# Editing a minibinder against SAR1A

The binder covered an exposed strand edge on SAR1A, a GTP-binding protein from flowering plants, together with the helices flanking it. This surface offered backbone groups for hydrogen bonding and a spread of aromatic and aliphatic side chains, bordered by charged ones.

Target sequence: MFTNTTCERFYYLVDAVVYLVDAADKERFAESKKELDGLLSDDSLANVPFLVLGNKIDIPIAASEEELRYYLGLSNFTTGKGNVNLSDSNVRPLEVFMCSIVRKMGYGEGFKWMSQYIK

Starting binder: ELEKKLEEKLKKNENVERRVKDMKEIGFKLLSIEEMDDGMIAILEFKSEKGKSLNAVVYEDKVFPFDPEKNIMLFIKSLENFKKYLKLFLQ

Structure prediction before any mutation:
């Protein structure tokens, strides 16, 4: 990233986006939604898969997956986990996976899911 | 030693091993390897002379640059374009 704002010049070269959210920091969910909405509305990213990782599920007060989907406005926009063929629907793959980086849990499933849509 | 253990794990996955080798040639150092039902993940770090650092996540043959001060990882398929990204990030 040349500066925080200049990386968008490389968006047309991007083959996938992973967006990380601290699920235990609910006060920042509105900021996360605003940033994610900006990425989702960018024409250069319109056709690349998006993986949203809700991190820090090891913390007892962390949001559930359903709660995070709600606050990020994703409840009706995810395309299904697993091996789903989306070529006929012309829909951008998008999903939410919950994880704990410190416990090394959950993100592997998300990367595996996303990789089916990356050549 | 830790380095030997990491190299032993790398041999289990040819795609990750190949990509990690590419990253080491650029100047990244391997920090950890996690073996999962879903595959193998390697985590690497580049530190510039100016003290900036960039992490990279390798999953199979894919590399995801990760700025620890940002929540956005952008997968860039081309190694040449990834090197351009790194150069700009370190400026």
């Amino acid at each position: 990233m040349f500066t925080n704002t200049t990386c968008e010049r490389f968006y047309y070269l991007v083959d996938a986006v992973v967006y990380l959210v601290d699920a235990a920091d609910k006060e920042r969910f509105a900021e996360s939604k605003k940033e994610l909405d900006g990425l989702l509305s960018d024409d250069s990213l319109a056709n690349v898969p998006f993986l949203v990782l809700g991190n820090k599920i090891d913390i007892p007060i962390a949001a559930s997956e359903e709660e995070l989907r709600y606050y990020l406005g994703l409840s009706n926009f995810t395309t299904g986990k697993g091996n789903v063929n989306l070529s006929d629907s012309n829909v951008r793959p998008l999903e939410v996976f919950m994880c704990s980086i410190v416990r090394k849990m959950g993100y592997g499933e998300g990367f595996k899911w996303m990789s089916q849509y990356i050549k | 030693e830790l380095e030997k253990k990491l190299e032993e794990k790398l041999k289990k996955n040819e795609n990750v091993e190949r990509r990690v080798k590419d990253m080491k040639e650029i100047g990244f150092k391997l920090l950890s390897i996690e073996e999962m039902d879903d595959g193998m993940i390697a985590i690497l770090e580049f530190k510039s002379e100016k003290g900036k650092s960039l992490n990279a996540v390798v999953y199979e043959d894919k590399v995801f640059p990760f700025d620890p001060e940002k929540n956005i990882m952008l997968f860039i398929k081309s190694l040449e374009n990834f090197k351009k990204y790194l150069k700009l990030f370190l400026q």

All structures and changes in binding described here were predicted, not measured. Each step was made on the template, the best design up to that point, and compared with it.

## Step 1: K70A

Binder K70, in a loop, rested against target N4. With alanine there, predicted affinity was about the same. A70 had no lasting partner, and binder F64 lost touch with target V18, suggesting that neither contact mattered much. The starting design remained the template.

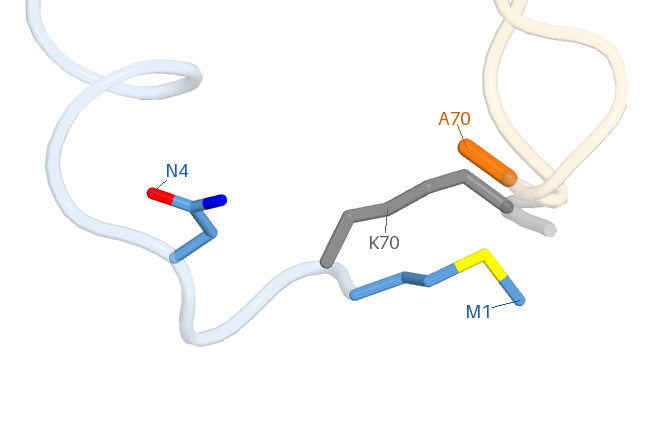
K70A near target M1 and N4, with the old side chain gray, the new one orange and target residues blue. These views use one predicted model apiece and draw its polar contacts as dashes; the description keeps to bonds found in a majority of the models.

## Step 2: K24R and L74S

Binder K24, in the second helix, made no persistent target contact, while L74, in the fifth strand, lay against target Y11, V14 and V17. The pair was predicted to leave binding essentially unchanged and was dropped. R24 stayed out of contact and S74 kept only V14. Binder K84 reached target L13 as binder F66 left target L20. A large side chain at 74 appeared dispensable.

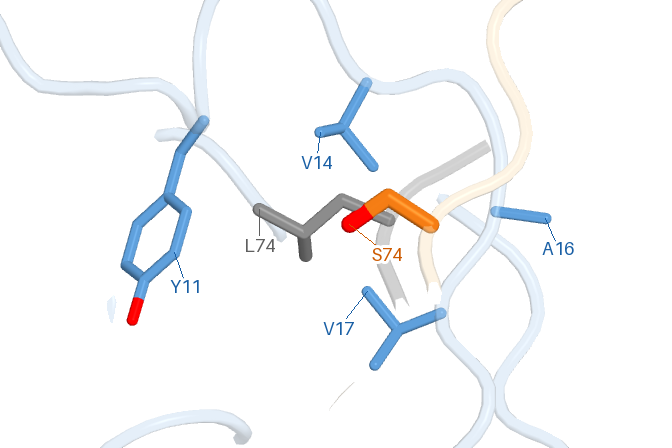
L74S beside target Y11, V14, A16 and V17.

## Step 3: L88Q

In the binder's third helix, L88 leaned on target F10. The glutamine variant was about level by the score and was not kept. Q88 still met F10, perhaps through its methylene groups, although binder D38 and V57 lost their target contacts.

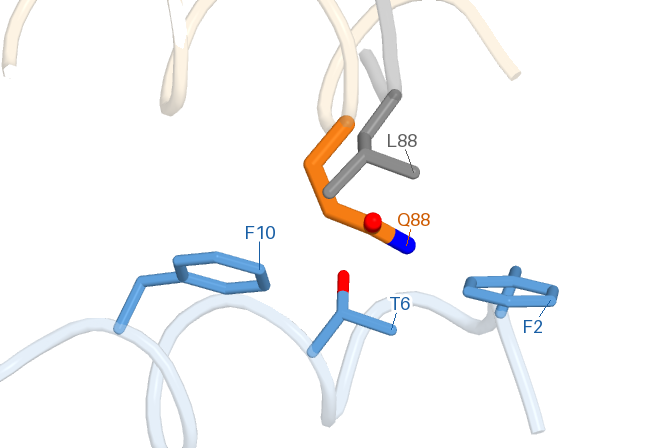
L88Q beside target F2, T6 and F10.

## Step 4: D38E

Binder loop residue D38 formed a salt bridge with target K112. Lengthening it to glutamate was predicted to improve binding, and this design became the template.

E38 lay against target G108 and E109, giving up the salt bridge and approaching a like charge. Binder I41 gained target F111 and binder K84 gained target L13, while binder V57, F66 and L74 lost F111, L20 and Y11, respectively. The charges did not explain the gain; a better overall seating against the target helices may have.

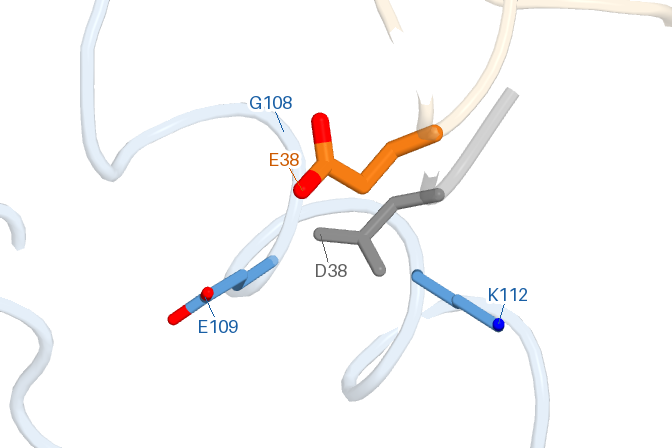
D38E with target G108, E109 and K112.

## Step 5: Y59F

Y59, in the binder's third strand, touched target F111. Removing its hydroxyl made little difference to predicted affinity, so tyrosine stayed. F59 met both F111 and K112, consistent with the ring providing the packing.

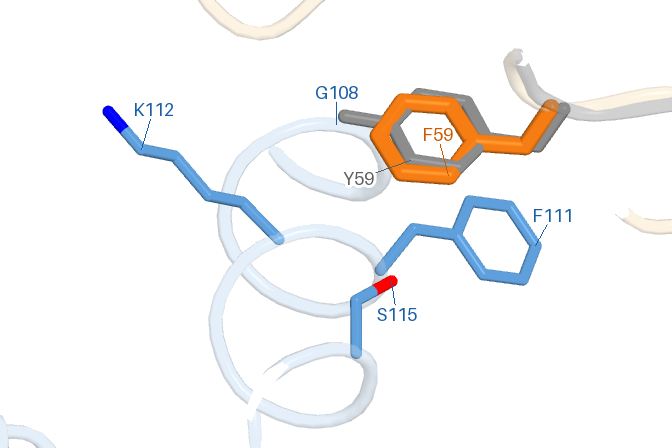
Y59F among target G108, F111, K112 and S115.

## Step 6: E34V and F89V

Binder E34, in the first strand, lay against target K104, and F89, in the third helix, grazed target F10. By the model, the double variant was about as likely to bind as the template, which was retained. V34 only brushed K104 and Y107, whereas V89 settled against F10. Binder L74 also reached F10, and I76 reached target V14. Small gains and losses may have cancelled.

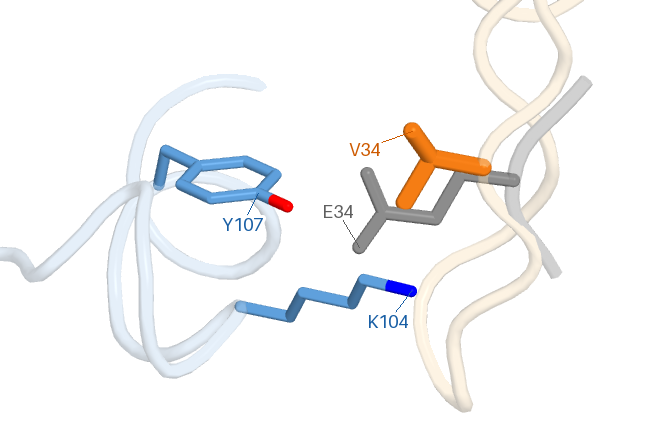
E34V near target K104 and Y107.

## Step 7: L74F and Y85F

Binder L74 contacted target V14 and V17, and Y85, in the third helix, contacted target F10. Together the edits were superior by the score, and both entered the template.

F74 kept the two valines and extended to target Y11, while F85 stayed on F10. Fuller packing from the added ring, or lower polarity from the lost hydroxyl, could suit this hydrophobic patch, but the step did not separate their effects.

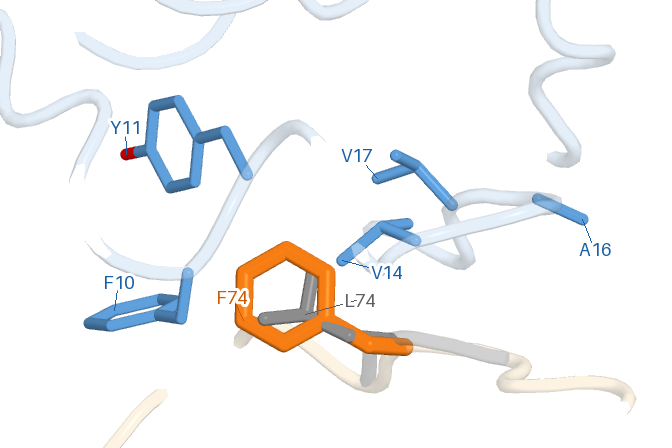
L74F among target F10, Y11, V14, A16 and V17.

## Step 8: I76W

I76, in the loop after the binder's fifth strand, made only glancing contact with target L13, V14 and D15. The tryptophan variant was predicted to bind far worse and was discarded. W76 pressed on L13 and V14, and binder I72 gained target E35, but binder K84 and F85 came away from L13 and F10. The bulky indole probably disturbed the seating of the third helix.

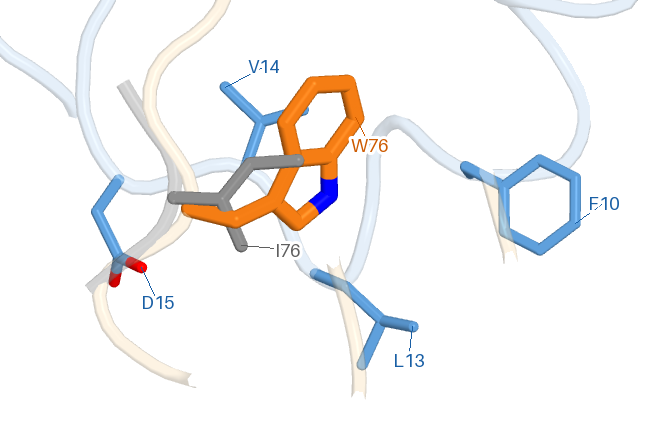
I76W beside target F10, L13, V14 and D15.

## Step 9: K84I

Binder K84, in the third helix, rested on target L13. Isoleucine left predicted binding much as it was and was not adopted. I84 touched the same leucine, suggesting that lysine's carbon chain, more than its charge, had served there.

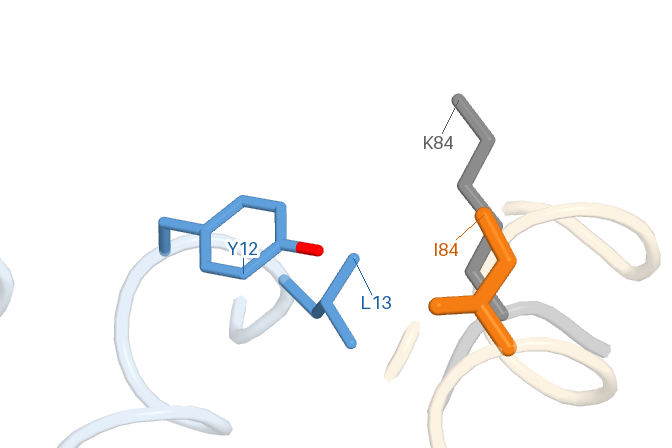
K84I next to target Y12 and L13.

## Step 10: M73Y

M73, in the binder's fifth strand, paired its backbone with target V18 and laid its side chain on V18 and L20. Predicted affinity was lower with tyrosine, so methionine stayed. Y73 preserved the hydrogen bond and both partners, leaving the decline unexplained by contacts. A rigid ring with a polar tip may have fitted less comfortably than an aliphatic chain.

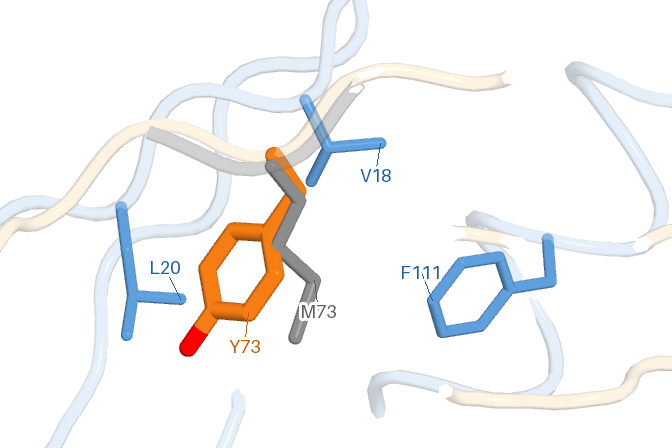
M73Y with target V18, L20 and F111.

## Step 11: F75M

Further along that strand, binder F75 made backbone hydrogen bonds with target D15 and A16 and nestled against both and I118. The methionine variant was more likely to bind, by the model, and became the template. M75 had the same bonds and neighbours, so the contacts gave no clear cause. Its flexibility possibly let it fit beside the paired backbones with less strain.

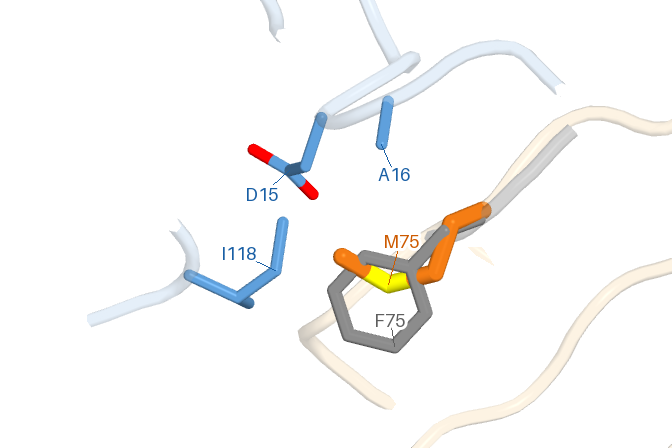
F75M with target D15, A16 and I118.

## Step 12: K52R

K52, in the binder's third strand, had no regular partner on the target. Arginine was roughly equivalent by the score and was left out. R52 found no partner either, as might be expected of a charge-preserving edit outside the interface.

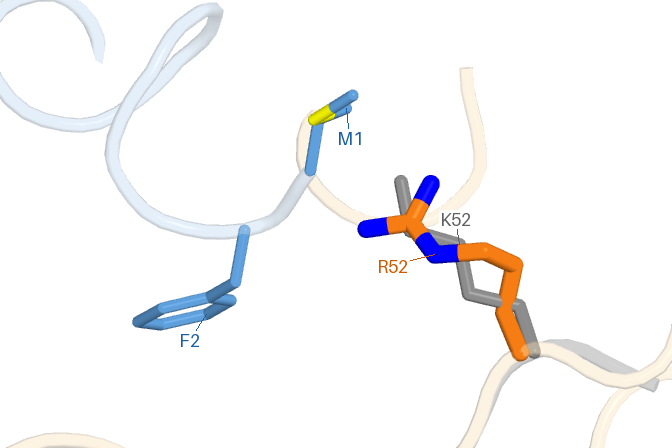
K52R shown with target M1 and F2.

## Step 13: N71K and F74V

Binder N71, in the loop entering the fifth strand, touched target Y19 and L20 and shared a backbone hydrogen bond with L20. F74 covered target Y11, V14 and V17. The combination was predicted to impair binding severely and was rejected.

K71 kept Y19 and the backbone bond, and added a hydrogen bond to target S32 and a salt bridge with target E35, but no longer packed against L20. V74 reached only V14. The new polar contacts apparently did not repay what was lost.

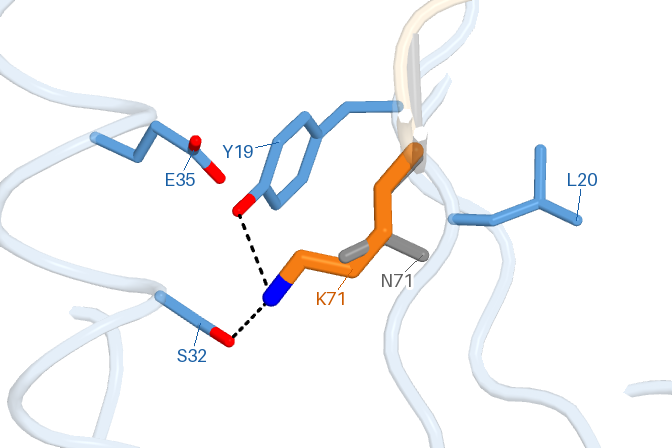
N71K among target Y19, L20, S32 and E35.

## Step 14: F74V

Binder F74, lying on target Y11, V14 and V17, was next changed to valine alone. Predicted affinity hardly moved, and the template kept phenylalanine. V74 again held only V14. Since that loss was tolerated, the previous decline probably arose from N71K, alone or in combination with the valine.

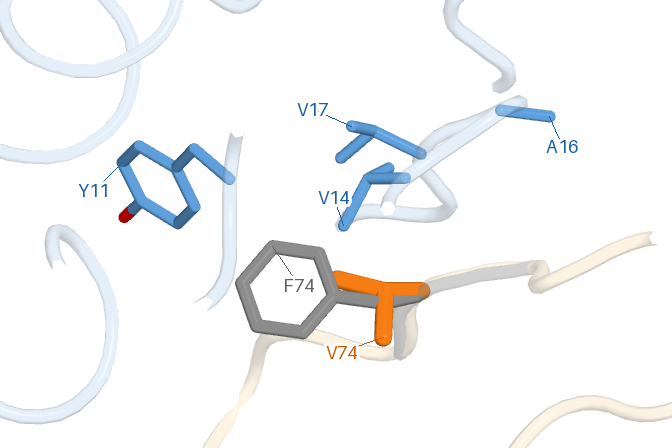
F74V beside target Y11, V14, A16 and V17.

## Step 15: I41M and F85Y

Binder I41, in the second strand, sat against target Y107 and F111, and F85 against target F10. The variant was predicted to bind about as well as the template and was not carried forward. Both new residues kept those partners. Binder F74 gained target F10 and L39, while binder N71 lost target Y19. Methionine seemed an adequate nonpolar substitute, and restoring the hydroxyl at 85 had no evident cost in this pairing.

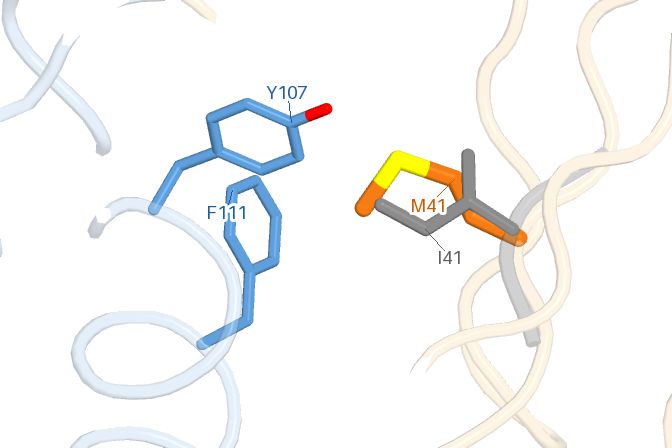
I41M against target Y107 and F111.

## Step 16: M73L

Binder M73 bridged target V18 and L20. Leucine was neither clearly superior nor inferior by the score, so the template stood. L73 retained the backbone bond and packing with V18 but lost L20. Tyrosine had kept L20 and fared worse, so side-chain shape or polarity probably mattered more than that contact.

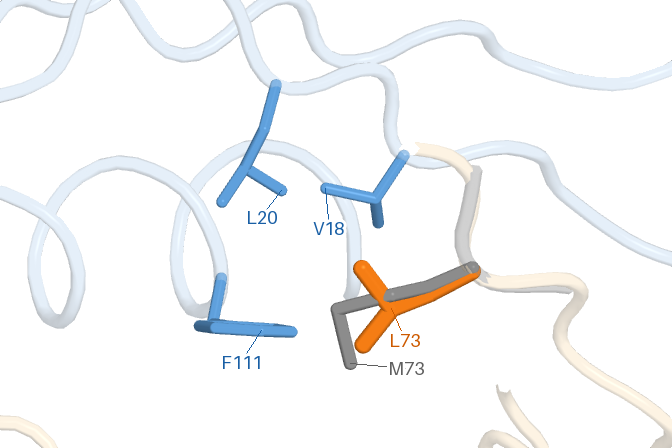
M73L with target V18, L20 and F111.

## Step 17: I41K

Binder I41, against the rings of target Y107 and F111, was changed to lysine. Predicted affinity was far lower, and isoleucine was retained.

K41 made no sustained target contact, and nearby binder E34, M36 and E38 lost target Y107, G108 and E109, respectively. Elsewhere, binder D67 and K70 reached target F2, and F74 reached target F10. Because methionine had been tolerated, the likely cause was the cost of burying a charge, which loosened the binder's sheet from this helix.

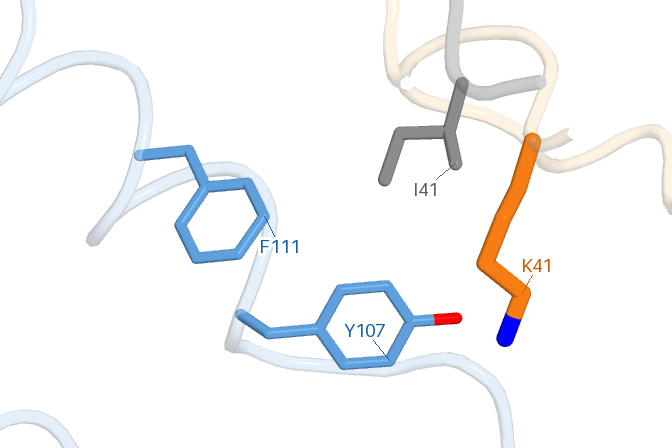
I41K near target Y107 and F111.

## Step 18: I72V

I72, in the binder's fifth strand, contacted target Y19, E35 and L39. Shortening it to valine had little predicted effect on binding, and the edit was not kept. V72 only skimmed target V17, V18, Y19 and L39, but binder F74 gained L39, which may have compensated.

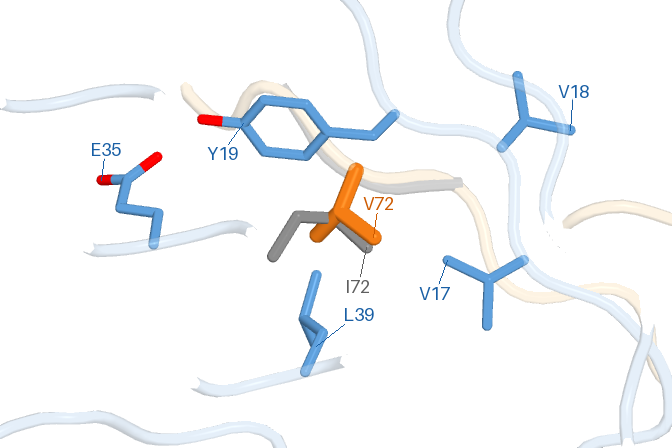
I72V among target V17, V18, Y19, E35 and L39.

## The design with D38E, L74F, F75M and Y85F

The best design was the template from step 11. It was predicted to bind far better than the start, and its interface was modelled with confidence.

Final binder: ELEKKLEEKLKKNENVERRVKDMKEIGFKLLSIEEMDEGMIAILEFKSEKGKSLNAVVYEDKVFPFDPEKNIMFMIKSLENFKKFLKLFLQ

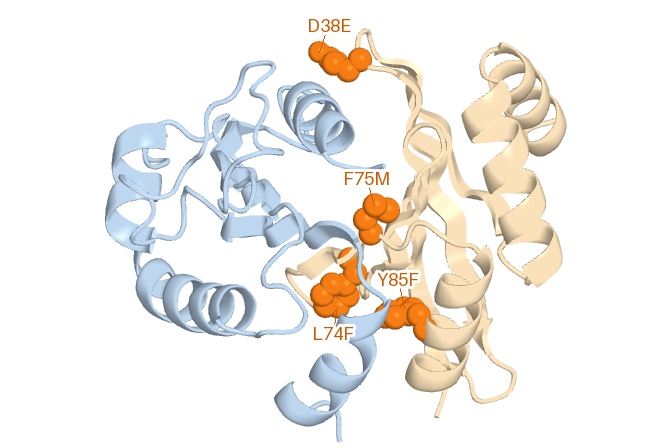
The whole final complex, with the target pale blue, the binder pale orange and side chains that differ from the start as orange spheres.

## What SAR1A wants from a binder

The predictions favored a binder strand paired along the target's strand edge, with backbone hydrogen bonds from binder N71, M73 and M75 to target L20, V18, and D15 and A16, respectively. Nonaromatic, hydrophobic side chains suited this pairing: methionine or leucine over tyrosine at 73, and methionine over phenylalanine at 75. Positions 72 and 74 tolerated smaller residues.

On one flank, target Y107 and F111 favored a nonpolar residue at binder 41, with aromatic residues at 59 and 64 also covering F111. Glutamate was preferred to aspartate at 38. On the other flank, the binder's third helix covered target F10 and L13 and accepted several substitutions. Phenylalanines at 74 and 85 were favored as a pair, though neither was shown to be necessary.

The predictions argued against lysine at 41, tryptophan at 76 and probably lysine at 71. Preserving the fit across the strand and both flanks appeared to count for more than adding a salt bridge.